Mutating a minibinder against an exonuclease domain-containing protein

The binder covers a patch of the exonuclease domain-containing protein formed by short stretches of helix and neighbouring loops. Tyrosines and aliphatic side chains make up much of this surface, with charged residues among them.

Target sequence: MSKDLLRFKKDQKYIFFDFETCGLNLGSLRNKPWQLAFITIENGKIKEKKDYWLKWENLVVSDGAAKVTGCTQSKYDKKAVDPKEPLECFESYLYDPSYLKVGHNILGFDVYMHGLCRRLMGLKPDYSFLPQSIDTLALSRSVQGDIEFDQEEDFILWQYKVLSLRKIKGKNRLIDLCKKYDIDFDPQKLHDALYDIEKNYEVFKKLLWEVEI

Starting binder, 63 residues: MYYDLLEYVIYKQGLSEEEFEREVEELIEEVEELLEERGLDEEDALPPAMEVVEKYIKRRKKQ

The predicted pose of the binder on its target:
Amino acid sequence: MSKDLLRFKKDQKYIFFDFETCGLNLGSLRNKPWQLAFITIENGKIKEKKDYWLKWENLVVSDGAAKVTGCTQSKYDKKAVDPKEPLECFESYLYDPSYLKVGHNILGFDVYMHGLCRRLMGLKPDYSFLPQSIDTLALSRSVQGDIEFDQEEDFILWQYKVLSLRKIKGKNRLIDLCKKYDIDFDPQKLHDALYDIEKNYEVFKKLLWEVEI
Amino acid sequence: MYYDLLEYVIYKQGLSEEEFEREVEELIEEVEELLEERGLDEEDALPPAMEVVEKYIKRRKKQ
Repeated sequence: MSKDLLRFKKDQKYIFFDFETCGLNLGSLRNKPWQLAFITIENGKIKEKKDYWLKWENLVVSDGAAKVTGCTQSKYDKKAVDPKEPLECFESYLYDPSYLKVGHNILGFDVYMHGLCRRLMGLKPDYSFLPQSIDTLALSRSVQGDIEFDQEEDFILWQYKVLSLRKIKGKNRLIDLCKKYDIDFDPQKLHDALYDIEKNYEVFKKLLWEVEI
Repeated sequence: MYYDLLEYVIYKQGLSEEEFEREVEELIEEVEELLEERGLDEEDALPPAMEVVEKYIKRRKKQ
């Protein structure tokens, strides 16, 4: 039915989230996510904004990470809090089936970072949220490659397939998509994780009119 | 990271915890063999991982 498309579901709830790490080696337990930020969307409006800095033992903020994020070791040591309550708050939405879970390259990065948080806290992996996950990088790549979602496919597998295609070469960074869709982007807010997530939401709304999901 | 993809696909099979862990390790090894064979690193691992996943799904859907 035509109202099955997300572009028409005004009461659909979303959580947009993003993790930041202290290094570039994604396969290492030493590459711990020092920041978790998210917003929730209900009835087209932002209802909650969270920006948590996560305290892990022996976390080292690399010079490269500090330059990109503006997060120095000194700021991290001062601001980071025990991850238990932040993770529980995040997971109250992540595991709530009424929320779709959205982000940019989350299947290539943030899902893994969340799993790492659980492992660091001695918890078992729990992928029950994945069927409700939407990766805006996968969506934008599907538009560039003219790759339609076949409703008989597993939606998560379709997104991973789109992310895997080497032939898609367009610019798909969040800032590139903001330019494509004529969405204002203030360079002075480059290091504001919540700002980036809010821009991801605006990009997502545009993508909903190009991808039939 | 392709590990989440492998774990998700196997998770959907509803296996015992021991079988789940065994099959995850087997698929990781298959991907690692392809990476080594093709001279690829983890940055390029998603295409080989999708090949492994597609093959795995076909094995599970025998009629």

Every structure and binding outcome here comes from computation, and none from experiment. At the start, the binder's first helix lies against target Val111, Tyr112, Tyr127 and Leu130, while its third helix meets target Tyr160, Lys161, Leu163, Ser164 and Arg166. Each step mutates the baseline, meaning the best design so far, and is compared with it. All mutations are in the binder.

Step 1. After P47V and I57V, the binder is predicted to bind more loosely. In the third helix, binder Pro47 rests against target Ser164 and Arg166, whereas valine keeps only Ser164. Binder residue 57 just grazes target Leu157 as either isoleucine or valine. The lost Arg166 contact may matter, but the mutations are not tested separately. The baseline stays.

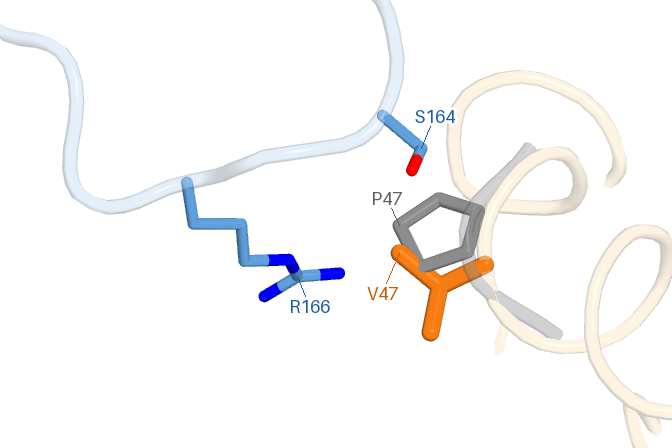
P47V near target Ser164 and Arg166, with the old side chain in gray, the new one in orange and target residues in blue. Here and below, any dashes link polar atoms that lie close in one sampled model; the text goes by what most predictions agree on, which may be fewer bonds.

Step 2. The first helix receives D4S and L5A, and the predicted outcome for binding is essentially no change. Binder Asp4 touches target Val111, Tyr112 and Tyr127, hydrogen bonding to Tyr127 and the Tyr112 backbone. Serine instead hydrogen bonds to target Tyr160 and the Leu107 backbone. Binder Ala5 still reaches target Tyr160, as leucine does, and binder Tyr8 and Tyr11 pick up contacts. Gains and losses plausibly cancel, and neither mutation is kept.

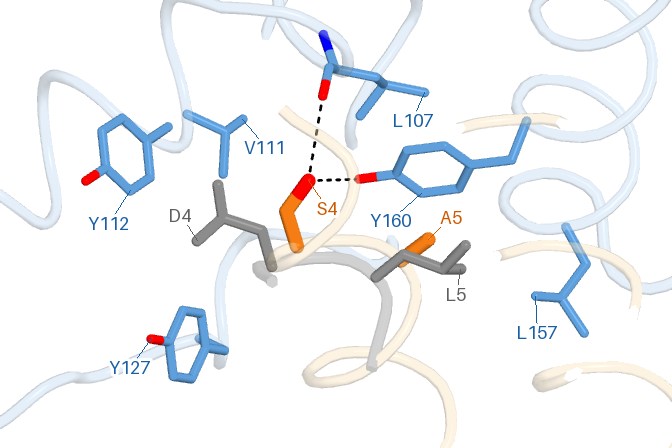
D4S and L5A with target Leu107, Val111, Tyr112, Tyr127 and Tyr160.

Step 3. The P47D, M50L variant is a weaker predicted binder than the baseline. Binder Asp47 hydrogen bonds to target Ser164 but gives up proline's contact with Arg166, forming no salt bridge despite the opposite charges. Binder Leu50 lies against target Tyr160 and Lys161, as methionine does. Even with a new hydrogen bond from binder Tyr11 to target Asp126, the pair falls short and is dropped.

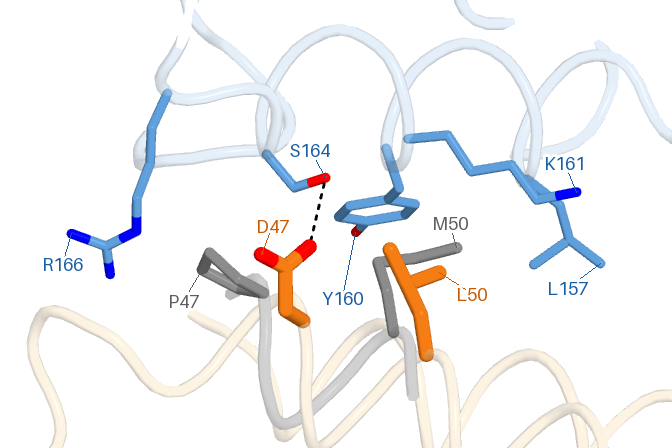
P47D and M50L with target Tyr160, Lys161, Ser164 and Arg166.

Step 4. With D4M and P47Y, the binder is expected to bind less tightly. Binder Met4 makes nonpolar contact with target Val111, Tyr127 and Leu130, but leaves Tyr112 and cannot supply aspartate's side-chain hydrogen bonds. Binder Tyr47, though much larger than proline, only brushes target Ser164 and Arg166. Either loss could explain the result, and the baseline is unchanged.

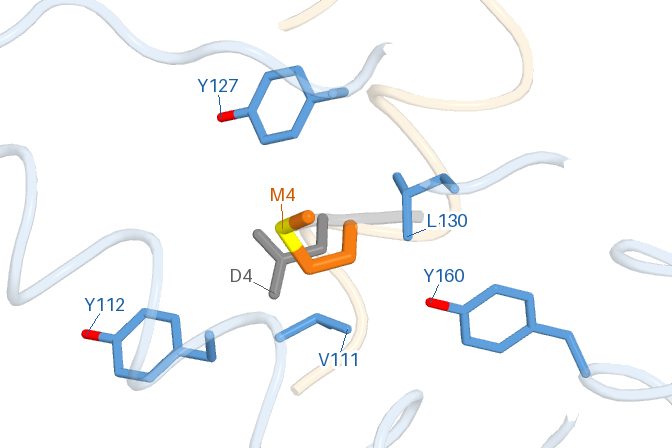
D4M with target Val111, Tyr112, Tyr127 and Leu130.

Step 5. P47G and M50I go into the third helix, and the computed outcome for binding is an improvement. Binder Gly47 has little contact with target Ser164 and none with Arg166, so losing Arg166 here need not be costly. Binder Ile50 keeps methionine's partners, target Tyr160 and Lys161. Binder Glu54 gains a salt bridge to target Lys161, and binder Tyr11 a hydrogen bond to target Asp126. A smaller residue beside a compact, branched one may let the helix settle differently, though neither can be credited alone. Both mutations enter the baseline.

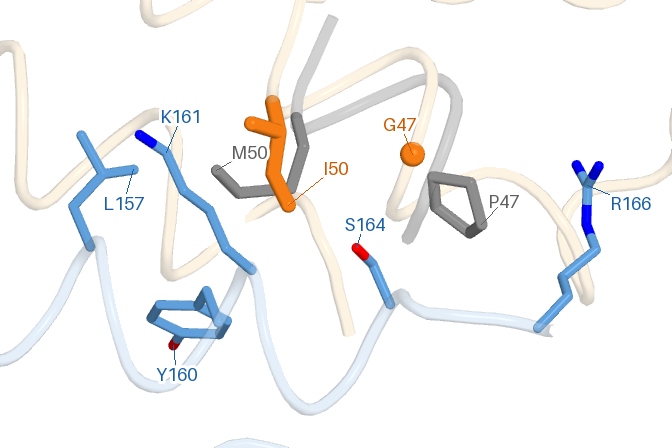
P47G and M50I with target Tyr160, Lys161, Ser164 and Arg166.

Step 6. The K12R, V53N variant is predicted to be a far weaker binder than the baseline. It cannot be placed reliably on the target, so its contacts are unknown. In the baseline, binder Lys12 forms a salt bridge with target Asp154, and binder Val53 sits at the edge of target Leu157. Arginine preserves the charge, while asparagine is polar and less suited to a helix, so V53N might disturb the binder's own fold. Both are discarded.

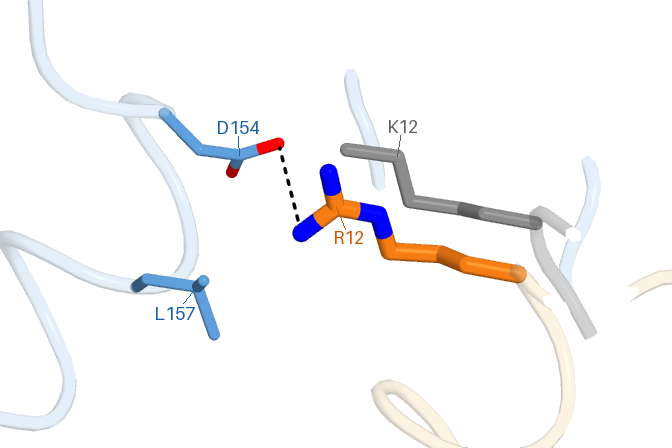
K12R with target Asp154 and Leu157.

Step 7. After L5K and Y8F, predicted binding is much looser, and no dependable bound arrangement emerges. Baseline Leu5 leans on target Tyr160, and baseline Tyr8 nestles among target Tyr127, Leu130, Pro131 and Ile156. Lysine brings a charge to a nonpolar contact, and phenylalanine removes a hydroxyl. Either could be responsible, and neither is kept.

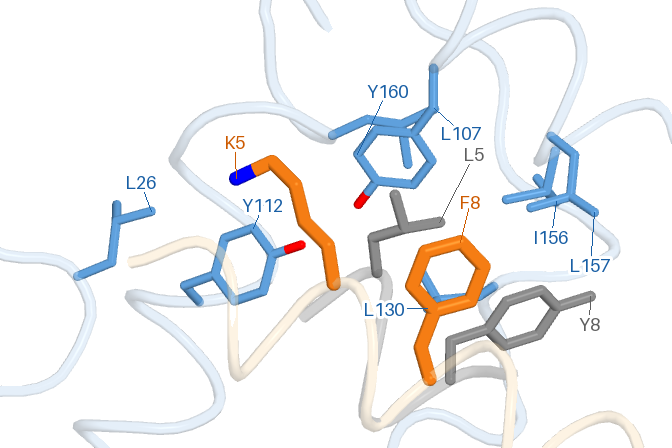
L5K and Y8F with target Leu130, Ile156, Leu157 and Tyr160.

Step 8. The mutations are M1T and Y8I, and the predicted outcome is a steep decline in binding. The model again fails to position the binder with confidence. Threonine shortens binder Met1, which touches target Tyr112, and isoleucine removes the ring that binder Tyr8 lays beside target Leu130 and Pro131. Both replacements of Tyr8 fare badly, which suggests that tyrosine matters, although each comes with a second mutation. The baseline stays.

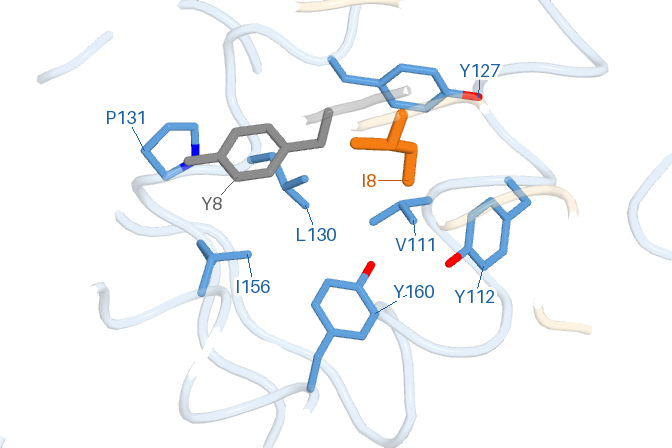
Y8I with target Tyr127, Leu130, Pro131 and Ile156.

Step 9. The D4Y, Y11R variant is about level with the baseline in predicted binding. Binder Tyr4 covers target Val111, Tyr112 and Tyr127 but lacks aspartate's hydrogen bond to Tyr127. The backbone of binder residues 1 to 4 hydrogen bonds to target Tyr112. Binder Arg11 hydrogen bonds to target Tyr127, replacing tyrosine's packing there and its bond to Asp126. The salt bridge from binder Glu17 to target Lys124 disappears. This looks like an even exchange, and it is not carried forward.

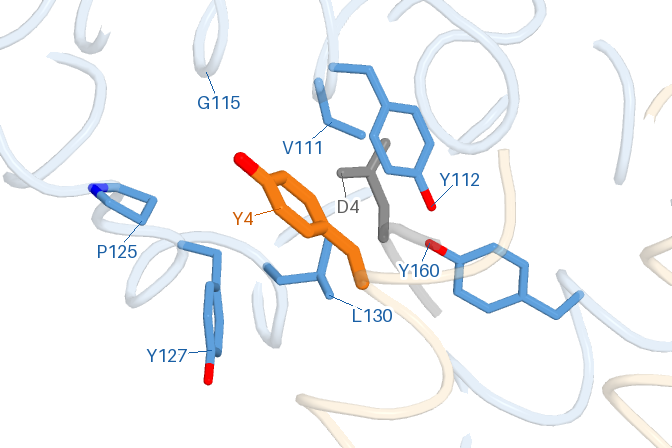
D4Y with target Val111, Tyr112 and Tyr127.

Step 10. After L5W and E54D, the binder is expected to bind far more loosely. No trustworthy complex is obtained, so any explanation rests on the baseline contacts. Tryptophan may be too bulky where binder Leu5 meets target Tyr160. Aspartate keeps the charge of binder Glu54 but is a carbon shorter, and may not reach target Lys161. Both mutations are dropped.

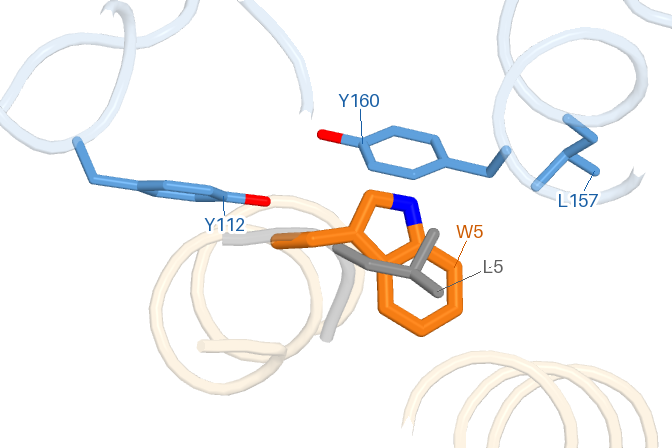
L5W with target Tyr112, Leu157 and Tyr160.

Step 11. M1Y and D4F place aromatic rings at the binder's amino terminus, and the computed outcome is a large decline in binding. Binder Tyr1 touches target Leu26, where methionine lies against Tyr112. Binder Phe4 spreads over target Val111, Tyr112, Tyr127 and Leu130 but loses the hydrogen bond to Tyr127. Both new residues bond to target Tyr112 through their backbones. These contacts do not explain so large a drop, particularly as a ring at position 4 is tolerated in step 9. The baseline holds.

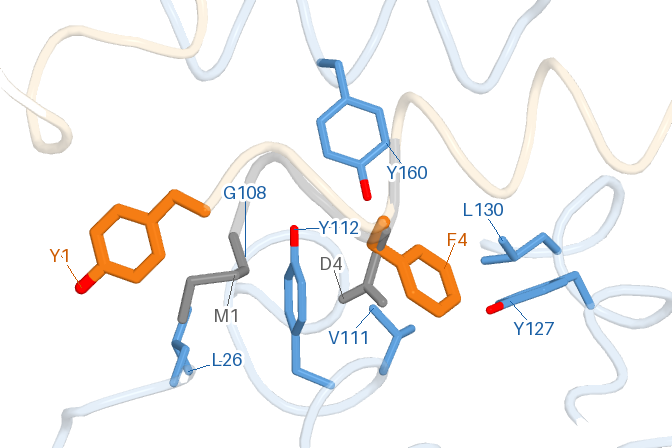
M1Y and D4F with target Leu26, Val111, Tyr112, Tyr127 and Leu130.

Step 12. The D4P, Y11W variant is a far stronger predicted binder than the baseline. Binder Pro4 keeps contact with target Val111 and Tyr112 without aspartate's hydrogen bonds, and proline is often comfortable in a helix's first turn. Binder Trp11 trades tyrosine's hydrogen bond to target Asp126 for one to the Pro125 backbone, and stretches along the loop from Pro125 to Ser128. Binder Phe20 also reaches target Pro125. The gain comes despite lost salt bridges from binder Lys12 and Glu17 to target Asp154 and Lys124, and lost contact between binder Tyr8 and target Ile156. Broad coverage of the loop by the indole is a plausible cause, but proline may contribute too. Both mutations join the baseline.

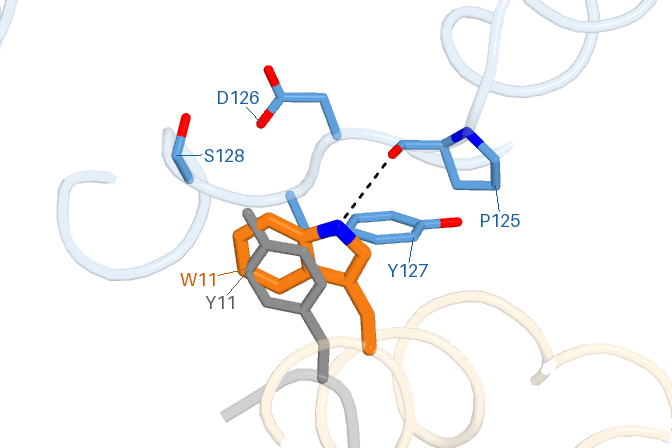
Y11W with target Pro125, Asp126, Tyr127 and Ser128.

Step 13. After P4I and L46W, the binder is predicted to bind much less tightly. Binder Ile4 retains target Val111 and Tyr112 and adds Tyr127. In the third helix, binder Leu46 fits against target Tyr160, Leu163 and Ser164, whereas tryptophan loses Leu163 and touches Gly108. The large ring may fit poorly, or the first helix may miss its proline. Neither mutation is kept.

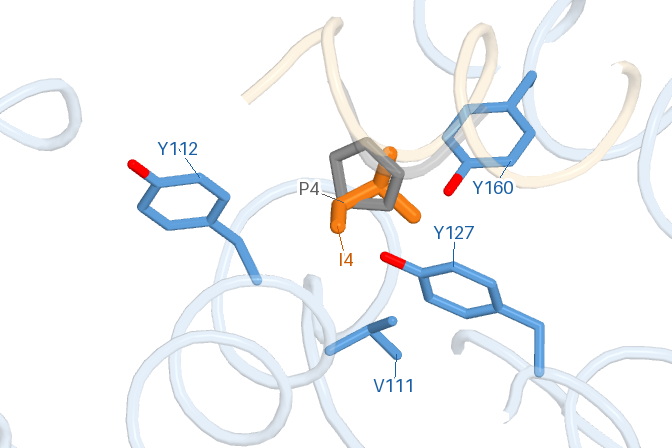
P4I with target Val111, Tyr112 and Tyr127.

Step 14. The binder receives L5Y and E54Q, and the predicted outcome is a sharp fall in binding. Binder Tyr5 extends beyond target Tyr160 to Ile156 and Leu157, but binder Met1 loses target Tyr112 and its backbone hydrogen bond with Gly108. Neutral binder Gln54 gives up the salt bridge and only skims target Lys161 and Leu157. Extra bulk may displace the amino terminus while the lost charge loosens the third helix. The baseline stays.

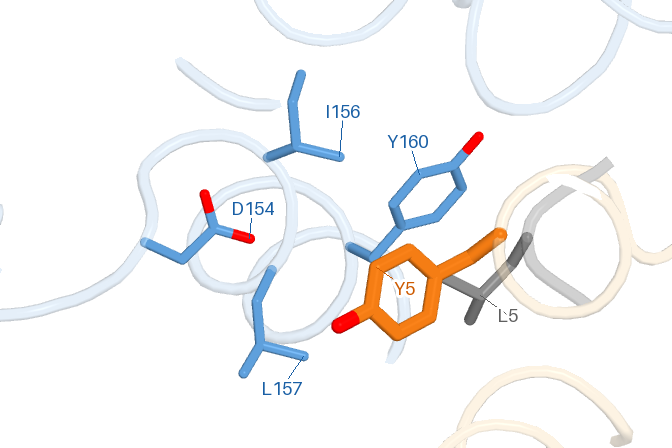
L5Y with target Ile156, Leu157 and Tyr160.

Step 15. The I50M, E54N variant is a weaker binder than the baseline in the prediction. Binder Met50 keeps target Tyr160 and Lys161, but binder Asn54, short and uncharged, has no lasting contact in place of the Lys161 salt bridge. Binder Trp11 loses its hydrogen bond to target Pro125, and binder Asp44 its salt bridge to target Arg166. Binder Lys12 regains target Asp154, apparently without making up the difference. The pair is dropped.

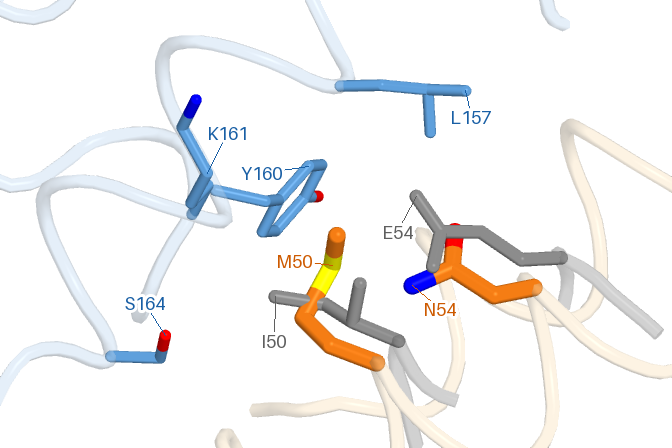
I50M and E54N with target Leu157, Tyr160, Lys161 and Ser164.

Step 16. After G47P and I50M, which restore the starting residues, predicted binding is looser. Binder Pro47 recovers target Ser164 and Arg166, and binder Met50 adds Ser164 to Tyr160 and Lys161. In the first helix, however, binder Glu7 loses its hydrogen bond to target Tyr127 and binder Tyr8 shifts from Tyr127 to target Asp154. Binder Met1 also loses its bond to target Gly108. Closer contact along the third helix may come at the expense of the first. The result agrees with step 5, so Gly47 and Ile50 remain.

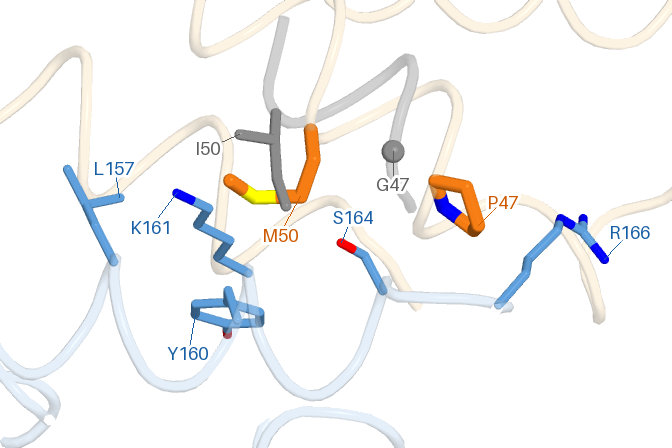
G47P and I50M with target Tyr160, Lys161, Ser164 and Arg166.

Step 17. F20M and L46M each introduce a methionine, and the computed outcome is a large decline in binding. In the second helix, binder Met20 fails to hold phenylalanine's contact with target Pro125. Binder Met46 keeps target Tyr160 and Ser164 but, like tryptophan, loses Leu163. The hydrogen bonds from binder Met1 and Glu7 to target Gly108 and Tyr127 also vanish. Flexible chains may fill these sites less well than a flat ring and a branched leucine. Neither mutation is kept.

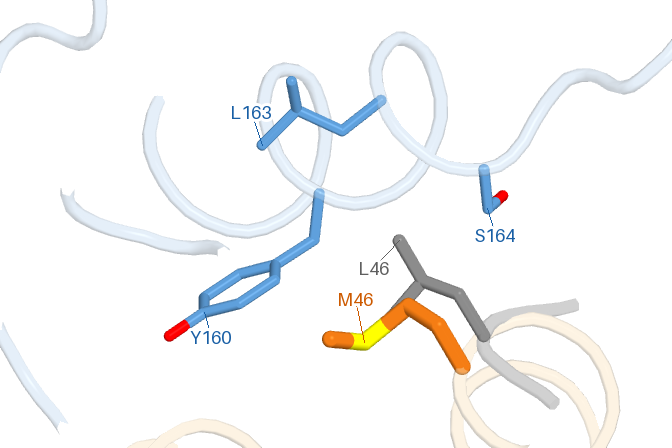
L46M with target Tyr160, Leu163 and Ser164.

The best design is the one from step 12, carrying D4P, Y11W, P47G and M50I. It is predicted to bind far better than the starting binder, and its interface is modelled with confidence.

Final binder: MYYPLLEYVIWKQGLSEEEFEREVEELIEEVEELLEERGLDEEDALGPAIEVVEKYIKRRKKQ

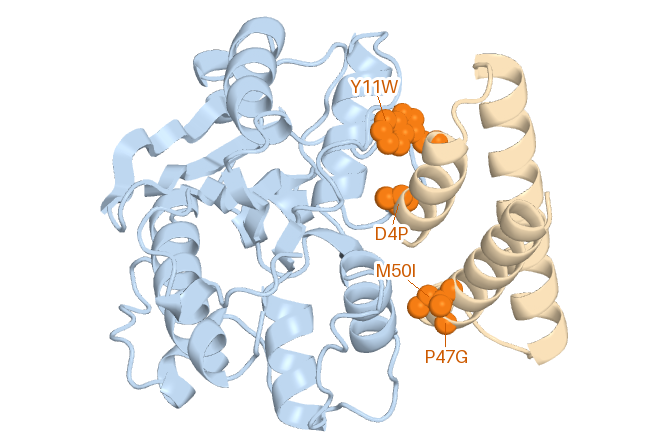
The final complex, with the target in pale blue, the binder in pale orange and side chains that differ from the start as orange spheres.

Because the mutations come in pairs, preferences at single positions are inferences. At the binder's amino-terminal end, the predictions favor Met1 beside target Leu26, Gly108 and Tyr112, and a compact Pro4 against target Val111 and Tyr112. Binder position 5 suits a modest nonpolar side chain against target Tyr160, with leucine retained and alanine tolerated alongside D4S. Binder Glu7 supplies a hydrogen bond to target Tyr127, and binder Tyr8 lies against target Tyr127, Leu130 and Pro131. The target loop from Pro125 to Ser128 appears to suit a broad aromatic hydrogen bond donor, binder Trp11, with binder Phe20 alongside.

Around the third helix, the predictions favor branched nonpolar residues: binder Leu46 against target Tyr160, Leu163 and Ser164, and binder Ile50 against target Tyr160 and Lys161, paired with glycine at binder position 47. Binder Asp44 and Glu54 provide acidic partners for target Arg166 and Lys161.

The predictions disfavor designs that put bulk or positive charge at binder position 5, replace Met1, Tyr8, Phe20 or Leu46, or shorten or neutralize Glu54. Added contact alone is a poor guide, since several variants reach more of the target locally and are still predicted to bind more weakly.